Student: A tyrosine sits on a strand of this site, with a helix nearby. It belongs to our target, a dinitrogenase iron-molybdenum cofactor biosynthesis domain-containing protein from Acidilobus.

The target sequence is: MRIAIFYGGQDFALQPLSRAEVLGIIDEEQKVVEQYENPAPEMGSQAAIEGLIELGAKAVIVRDDTLSQSEYKALKGQVKFMPTQLGNLYDVLEHLEEVKQGAKDQLEGLEQGESAQQES

The starting minibinder, 93 residues long, is: EEEEEEEELDLFFYAYMMDFDGKVRYTMRLTLESENRIRVEVYTDEGEFTAYFDLDDEDLDYEVEVSDVDEEVIEEYFESIASAVKLFLILIR

In silico complex, binder last:
Amino acid sequence: MRIAIFYGGQDFALQPLSRAEVLGIIDEEQKVVEQYENPAPEMGSQAAIEGLIELGAKAVIVRDDTLSQSEYKALKGQVKFMPTQLGNLYDVLEHLEEVKQGAKDQLEGLEQGESAQQES
Amino acid sequence: EEEEEEEELDLFFYAYMMDFDGKVRYTMRLTLESENRIRVEVYTDEGEFTAYFDLDDEDLDYEVEVSDVDEEVIEEYFESIASAVKLFLILIR
């Protein structure tokens, strides 16, 4: 399974999709991380979304600040979301199985706000 | 060659593969060599090779022109090269 993750190039701290220096792809089968320059800072968030899909990601690791609502909407239905409170790539890798178990199809905090409070 | 127009026109992109403890397994440098050709330089523990992709080619196949590794080894990197090229194409459009 290939999982997208966004982080800083020197400190590996998780960063929002729109600003992260690195678009990383965790390949669980090979037990490797592919690291690419994230296109979003220069080309906009849609470029990073297209990029991670082209790179075969089926999930995205997210913190509270990783995705804007528009970015979430563009990814919903195409990837699963793996929420985490962990702060950097290596903590995620160390606890990857726990992070994967939290995979879900939607993020309640981003499900719209306008009517999300009603559960339907 | 290094101070001519080619260096001013080159676009560079680096891709790295590392294992889960952070050891880099290979690096790739992708360059837009011309409007229609991408050069991919791959550096591994088993040696180095260079692949070229012709963007006008319908199949987007690669050609290896410089290698000190066996073709069987080069084939092991084919999917990684294709992934890096896909992202590079997004960056250069």

How does the binder meet that tyrosine?

Tutor: Its first strand pairs with the target's strand just before Tyr36, and its helix lies against that ring and the target's helix. All structures and outcomes here come from a prediction model, not from measurement.

Student: I'll name the binder residues being changed, and their target partners. What about methionine in place of Leu87, a helix residue touching Tyr36, Pro39 and Leu55?

Tutor: The modelled interface improves, making this the working design. Methionine keeps those partners and adds Gly51, probably through its longer reach. Binder Ile90 also picks up Pro39.

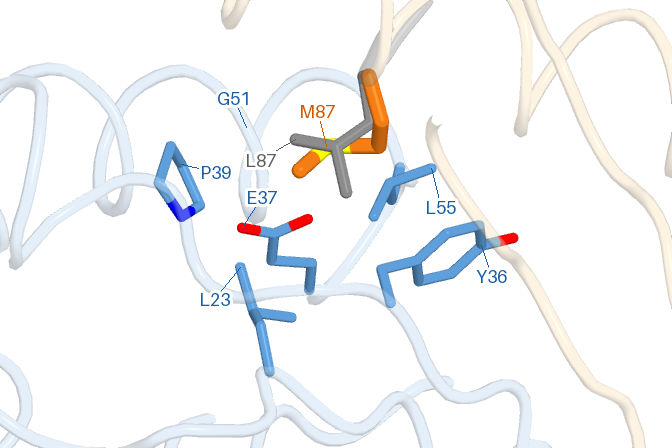
Leu87 to methionine near target Tyr36, Pro39, Gly51 and Leu55, with the old side chain gray, the new orange and the target blue. Here and below, any dashes link polar atoms that lie close in one sampled model; the text follows the consensus of the predictions, so the two can differ.

Student: Isoleucine in place of Met18? That strand residue makes a backbone hydrogen bond with Val33 and touches Val33, Gln35, Leu89 and Tyr90.

Tutor: It underperforms in silico. Only the Val33 interactions survive, suggesting the shorter, branched chain cannot reach as far.

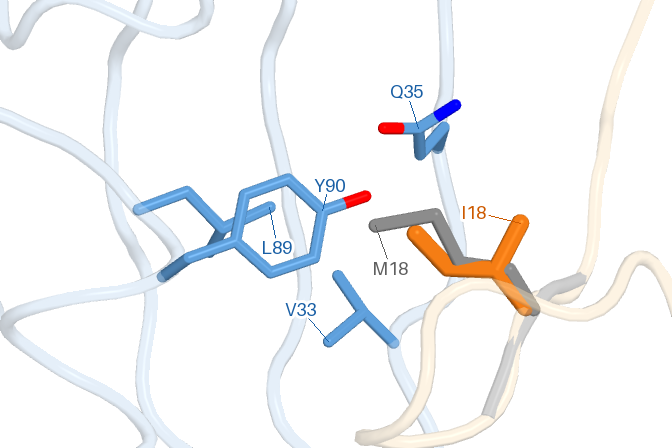
Met18 to isoleucine, with target Val33, Gln35, Leu89 and Tyr90.

Student: And that same change with proline in place of Tyr16, which rests on Gln35 and bonds to its backbone?

Tutor: The modelled interface deteriorates sharply. Both backbone bonds persist, but Ile18 again misses Leu89 and Tyr90. Proline, lacking an amide hydrogen, may further strain the strand pairing.

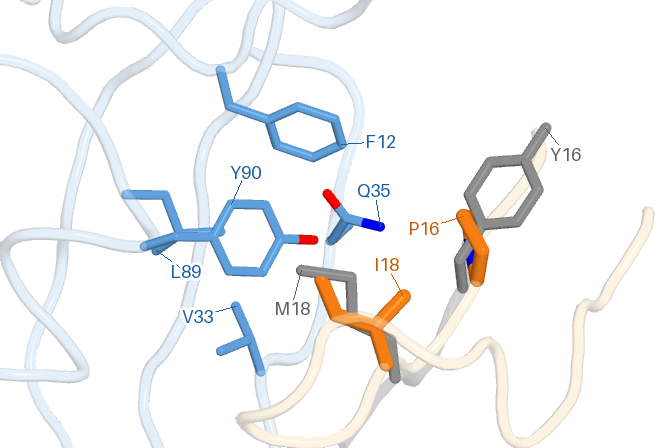
Tyr16 to proline and Met18 to isoleucine, near target Val33 and Gln35.

Student: Glutamate in place of Asp19, which grazes Lys31 and Val32, plus asparagine in place of Phe20? That loop ring contacts Ile26, Lys31, Val32, Val33, Leu93 and Leu96.

Tutor: The pair is computed to be strongly unfavorable. Glu19 stays peripheral, while Asn20 keeps only Lys31 and Leu93. A small polar group probably suits this greasy pocket poorly, though neither change is isolated.

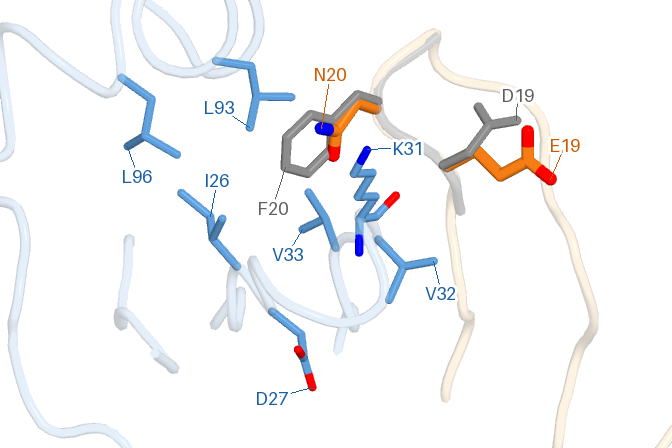
Asp19 to glutamate and Phe20 to asparagine, near target Ile26, Lys31 and Leu93.

Student: Leucine in place of Phe20, with glutamine in place of Arg93, which forms a salt bridge to Glu50?

Tutor: This underperforms badly in silico. The binder gets no reliable placement, so there are no contacts to interpret.

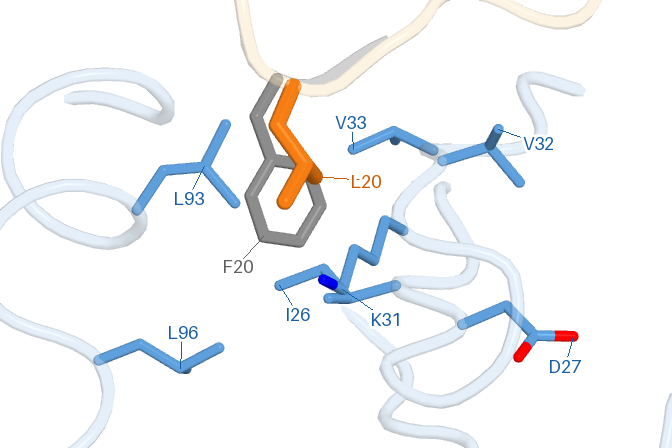
Phe20 to leucine, with target Ile26, Val33, Leu93 and Leu96.

Student: Valine in place of Phe49, on the fourth strand, with no consistent target partner?

Tutor: That is computed to be unfavorable. Valine has no partner either, so contacts don't explain it.

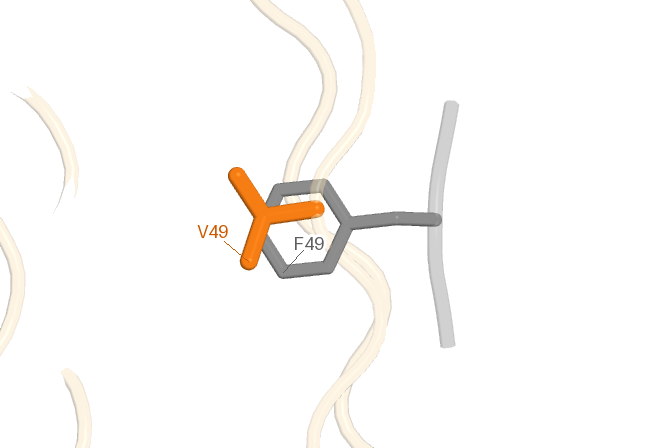
Phe49 to valine, with no target residue close enough to draw.

Student: Asparagine in place of Tyr16, the residue lying on Gln35?

Tutor: It outperforms the working design in silico and replaces it. Asn16 keeps the backbone bond and adds another hydrogen bond to Gln35, plausibly because amides pair well. Binder Lys86 also gains a salt bridge to Glu54.

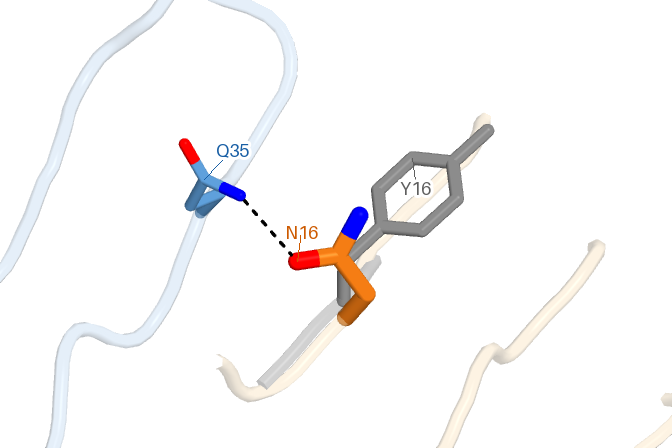
Tyr16 to asparagine, beside target Gln35.

Student: Then valine in place of Asn16, with its two bonds to Gln35?

Tutor: The modelled interface deteriorates. Only the backbone bond remains, supporting the idea that the polar side chain helps.

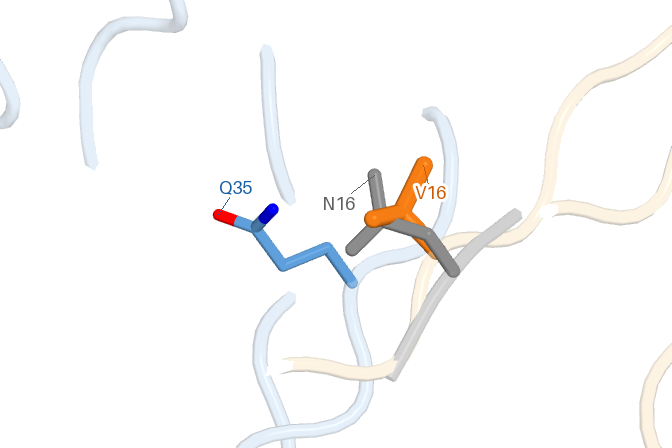
Asn16 to valine, beside target Gln35.

Student: Tyrosine in place of the peripheral Asp19, and alanine in place of Ile90, which touches Pro39, Ala47 and Glu50 from the helix?

Tutor: Together they underperform in silico. Tyr19 settles on Val32, but Ala90 merely brushes Met43, and the salt bridges from binder Lys86 and Arg93 disappear. Weaker helix packing is a possible cause.

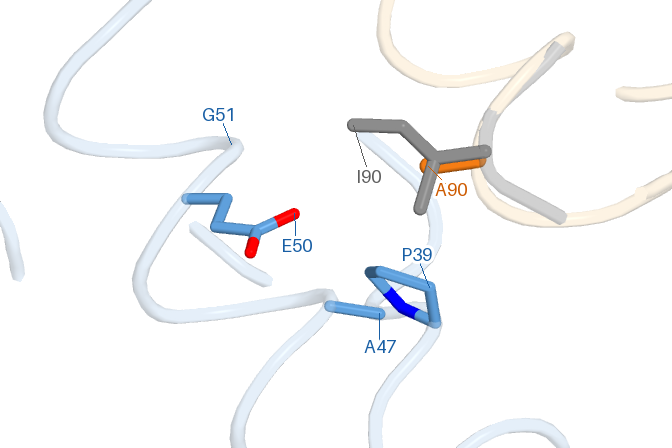
Ile90 to alanine, with target Pro39, Ala47, Glu50 and Gly51.

Student: Glutamate in place of Ala15, which sits against Tyr36, and tyrosine in place of Phe20 in the pocket?

Tutor: The combination is computed to be unfavorable. Glu15 still touches Tyr36 but lies near Glu34, where like charges may repel. Tyr20 keeps every pocket partner except Leu96.

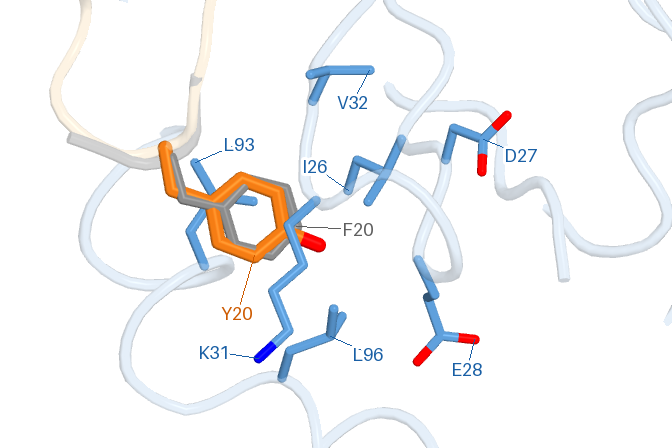
Phe20 to tyrosine, with target Ile26, Lys31, Leu93 and Leu96.

Student: Arginine in place of Met18, now touching Gln35 and Tyr90, with alanine in place of Met87, which spans Tyr36, Pro39, Gly51 and Leu55?

Tutor: The modelled interface deteriorates greatly. Arg18 reaches target Phe12 and hydrogen-bonds to Tyr90, but Ala87 loses Pro39 and Gly51. Either the new charge or the lost bulk could be responsible.

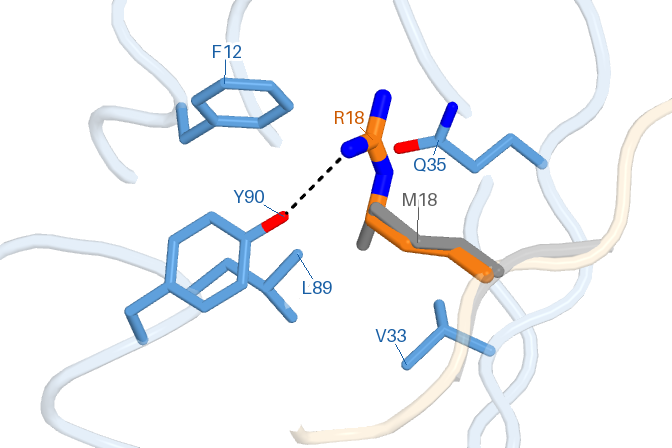
Met18 to arginine, with target Phe12, Val33, Gln35 and Tyr90.

Student: Leucine in place of the pocket's Phe20, with threonine in place of Ser83, a helix residue skimming Tyr36 and Leu55?

Tutor: This falls far behind in silico. Thr83 skims the same pair, while Leu20 retains only Lys31 and Val32. Leucine seems to fill the pocket poorly.

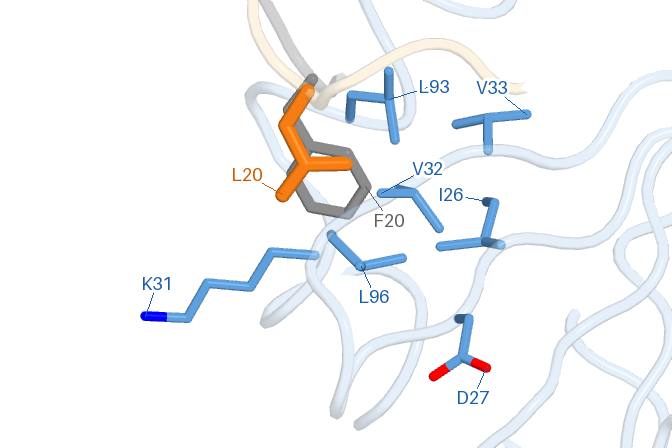
Phe20 to leucine, with target Ile26, Lys31, Val32 and Leu93.

Student: What about glutamine in place of Arg93 alone, Glu50's partner?

Tutor: The modelled interface is about level, and the working design stands. Gln93 has no lasting contact, so the bridge looks dispensable. That points toward Leu20 in their earlier pairing.

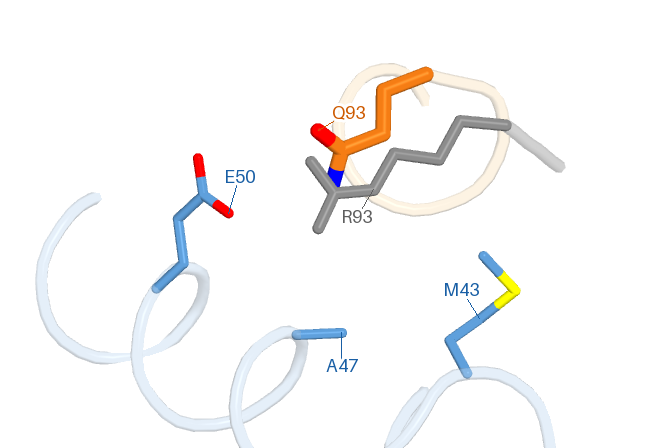
Arg93 to glutamine, with target Met43, Ala47 and Glu50.

Student: Isoleucine in place of Ala15, against Tyr36?

Tutor: It underperforms in silico. The Tyr36 contact stays, but binder Lys86 loses its bridge to Glu54. Extra bulk may shift the fit.

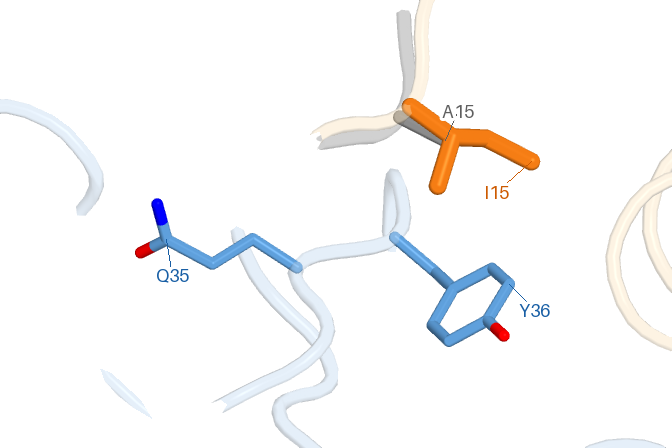
Ala15 to isoleucine, with target Gln35 and Tyr36.

Student: Tyrosine in place of Phe20 in the pocket, by itself?

Tutor: That is computed to be roughly neutral and is not kept. The ring holds all its partners but Leu96, and binder Tyr14 gains a backbone bond with Glu37. Glu15 therefore looks the likelier liability in their earlier pairing.

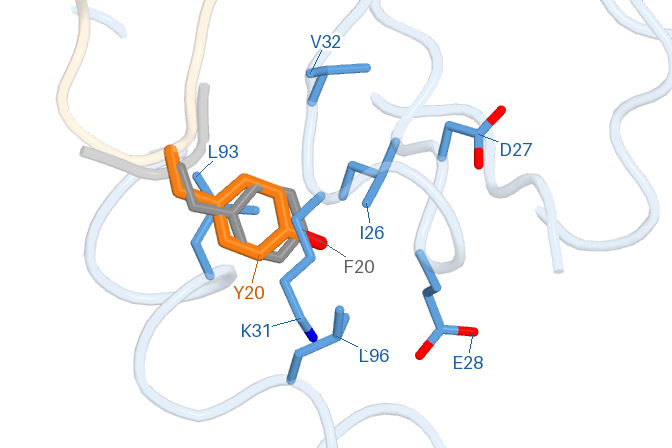
Phe20 to tyrosine, with target Ile26, Val32, Leu93 and Leu96.

Student: Phenylalanine in place of Glu3, which has no regular partner, and asparagine in place of Ser83, at the fringe of Tyr36 and Leu55?

Tutor: The pair is computed to be favorable, and both carry forward. Asn83 rests on Leu55, while Phe3 finds no partner and binder Lys86 loses its bridge. The added packing may help, but the credit can't be divided.

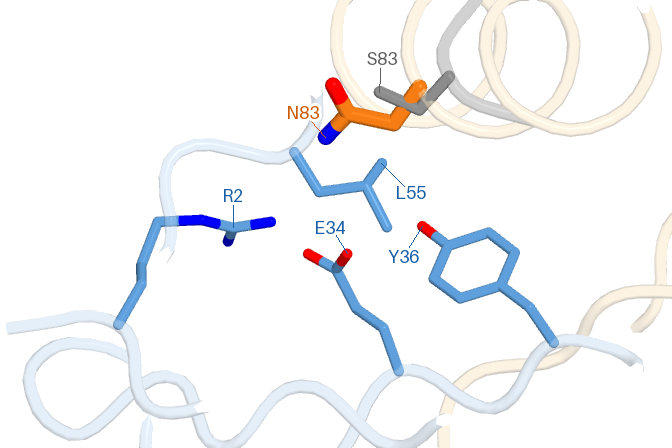
Ser83 to asparagine, with target Arg2, Glu34, Tyr36 and Leu55.

Student: Histidine in place of Leu91, a helix residue now just brushing Glu42 and Met43?

Tutor: The modelled interface improves, giving a new working design. His91 lies against Glu37, where a polar ring may suit the acidic surroundings better than leucine.

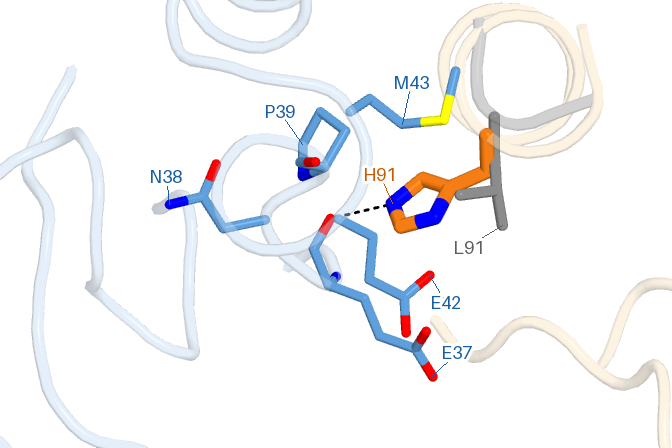
Leu91 to histidine, with target Glu37, Pro39, Glu42 and Met43.

Student: Tyrosine in place of the pocket's Phe20, with glycine in place of Met87 and its patch by Tyr36?

Tutor: They underperform heavily in silico. Tyr20 again lacks only Leu96, while Gly87 scarcely reaches Leu55. Since tyrosine alone is tolerated, glycine probably does the damage, removing packing and loosening the helix.

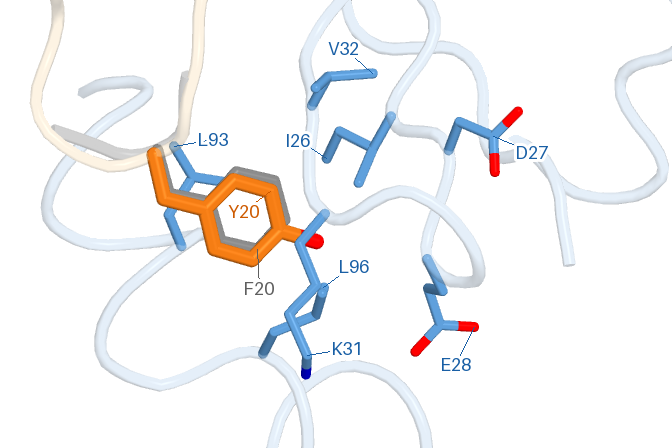
Phe20 to tyrosine, with target Ile26, Lys31, Leu93 and Leu96.

Student: Methionine in place of Phe12, a loop residue grazing Glu37, and serine in place of His91, which lies against Glu37?

Tutor: The modelled interface is essentially unchanged, so neither is adopted. Met12 still grazes Glu37, and Ser91 lightly touches Pro39 and Met43. Histidine's contact may thus matter less than simply having a polar residue there.

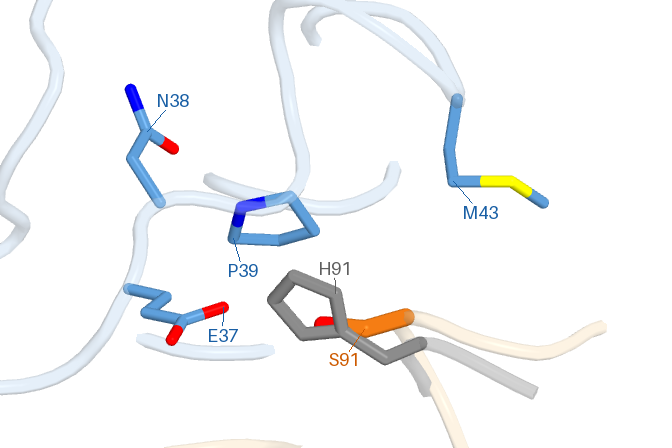
His91 to serine, with target Glu37, Asn38, Pro39 and Met43.

Student: Which design comes out best overall?

Tutor: The one carrying Phe3, Asn16, Asn83, Met87 and His91. It far outperforms the start in silico, with a confidently predicted interface.

Its sequence is: EEFEEEEELDLFFYANMMDFDGKVRYTMRLTLESENRIRVEVYTDEGEFTAYFDLDDEDLDYEVEVSDVDEEVIEEYFESIANAVKMFLIHIR

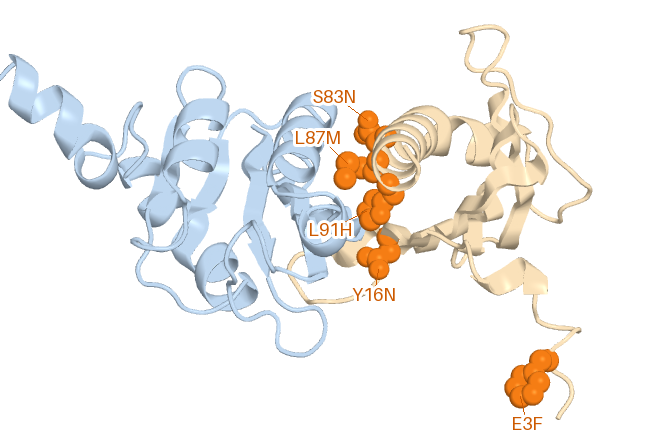
The final complex, with the target pale blue, the binder pale orange and side chains that differ from the start as orange spheres.

Student: So what does this target want?

Tutor: The predictions favor a binder strand paired with target Val33 and Gln35. Along it, they favor small Ala15 against Tyr36, hydrogen-bonding Asn16 beside Gln35, and long, flexible Met18 reaching Tyr90. Position 20 calls for an aromatic ring in the pocket around target Ile26, Val33 and Leu93.

On the binder's helix, they favor Met87 across Tyr36, Pro39, Gly51 and Leu55, and hydrophobic bulk at 90. Asparagine at 83 and a polar residue at 91 are more tentative, and Arg93's salt bridge appears optional.

They argue against isoleucine at 15 or 18, valine at 16, and valine at 49, away from the interface. Judging from combined changes, they also disfavor an acid at 15, proline at 16, leucine or asparagine at 20, and shrinking 87 or 90.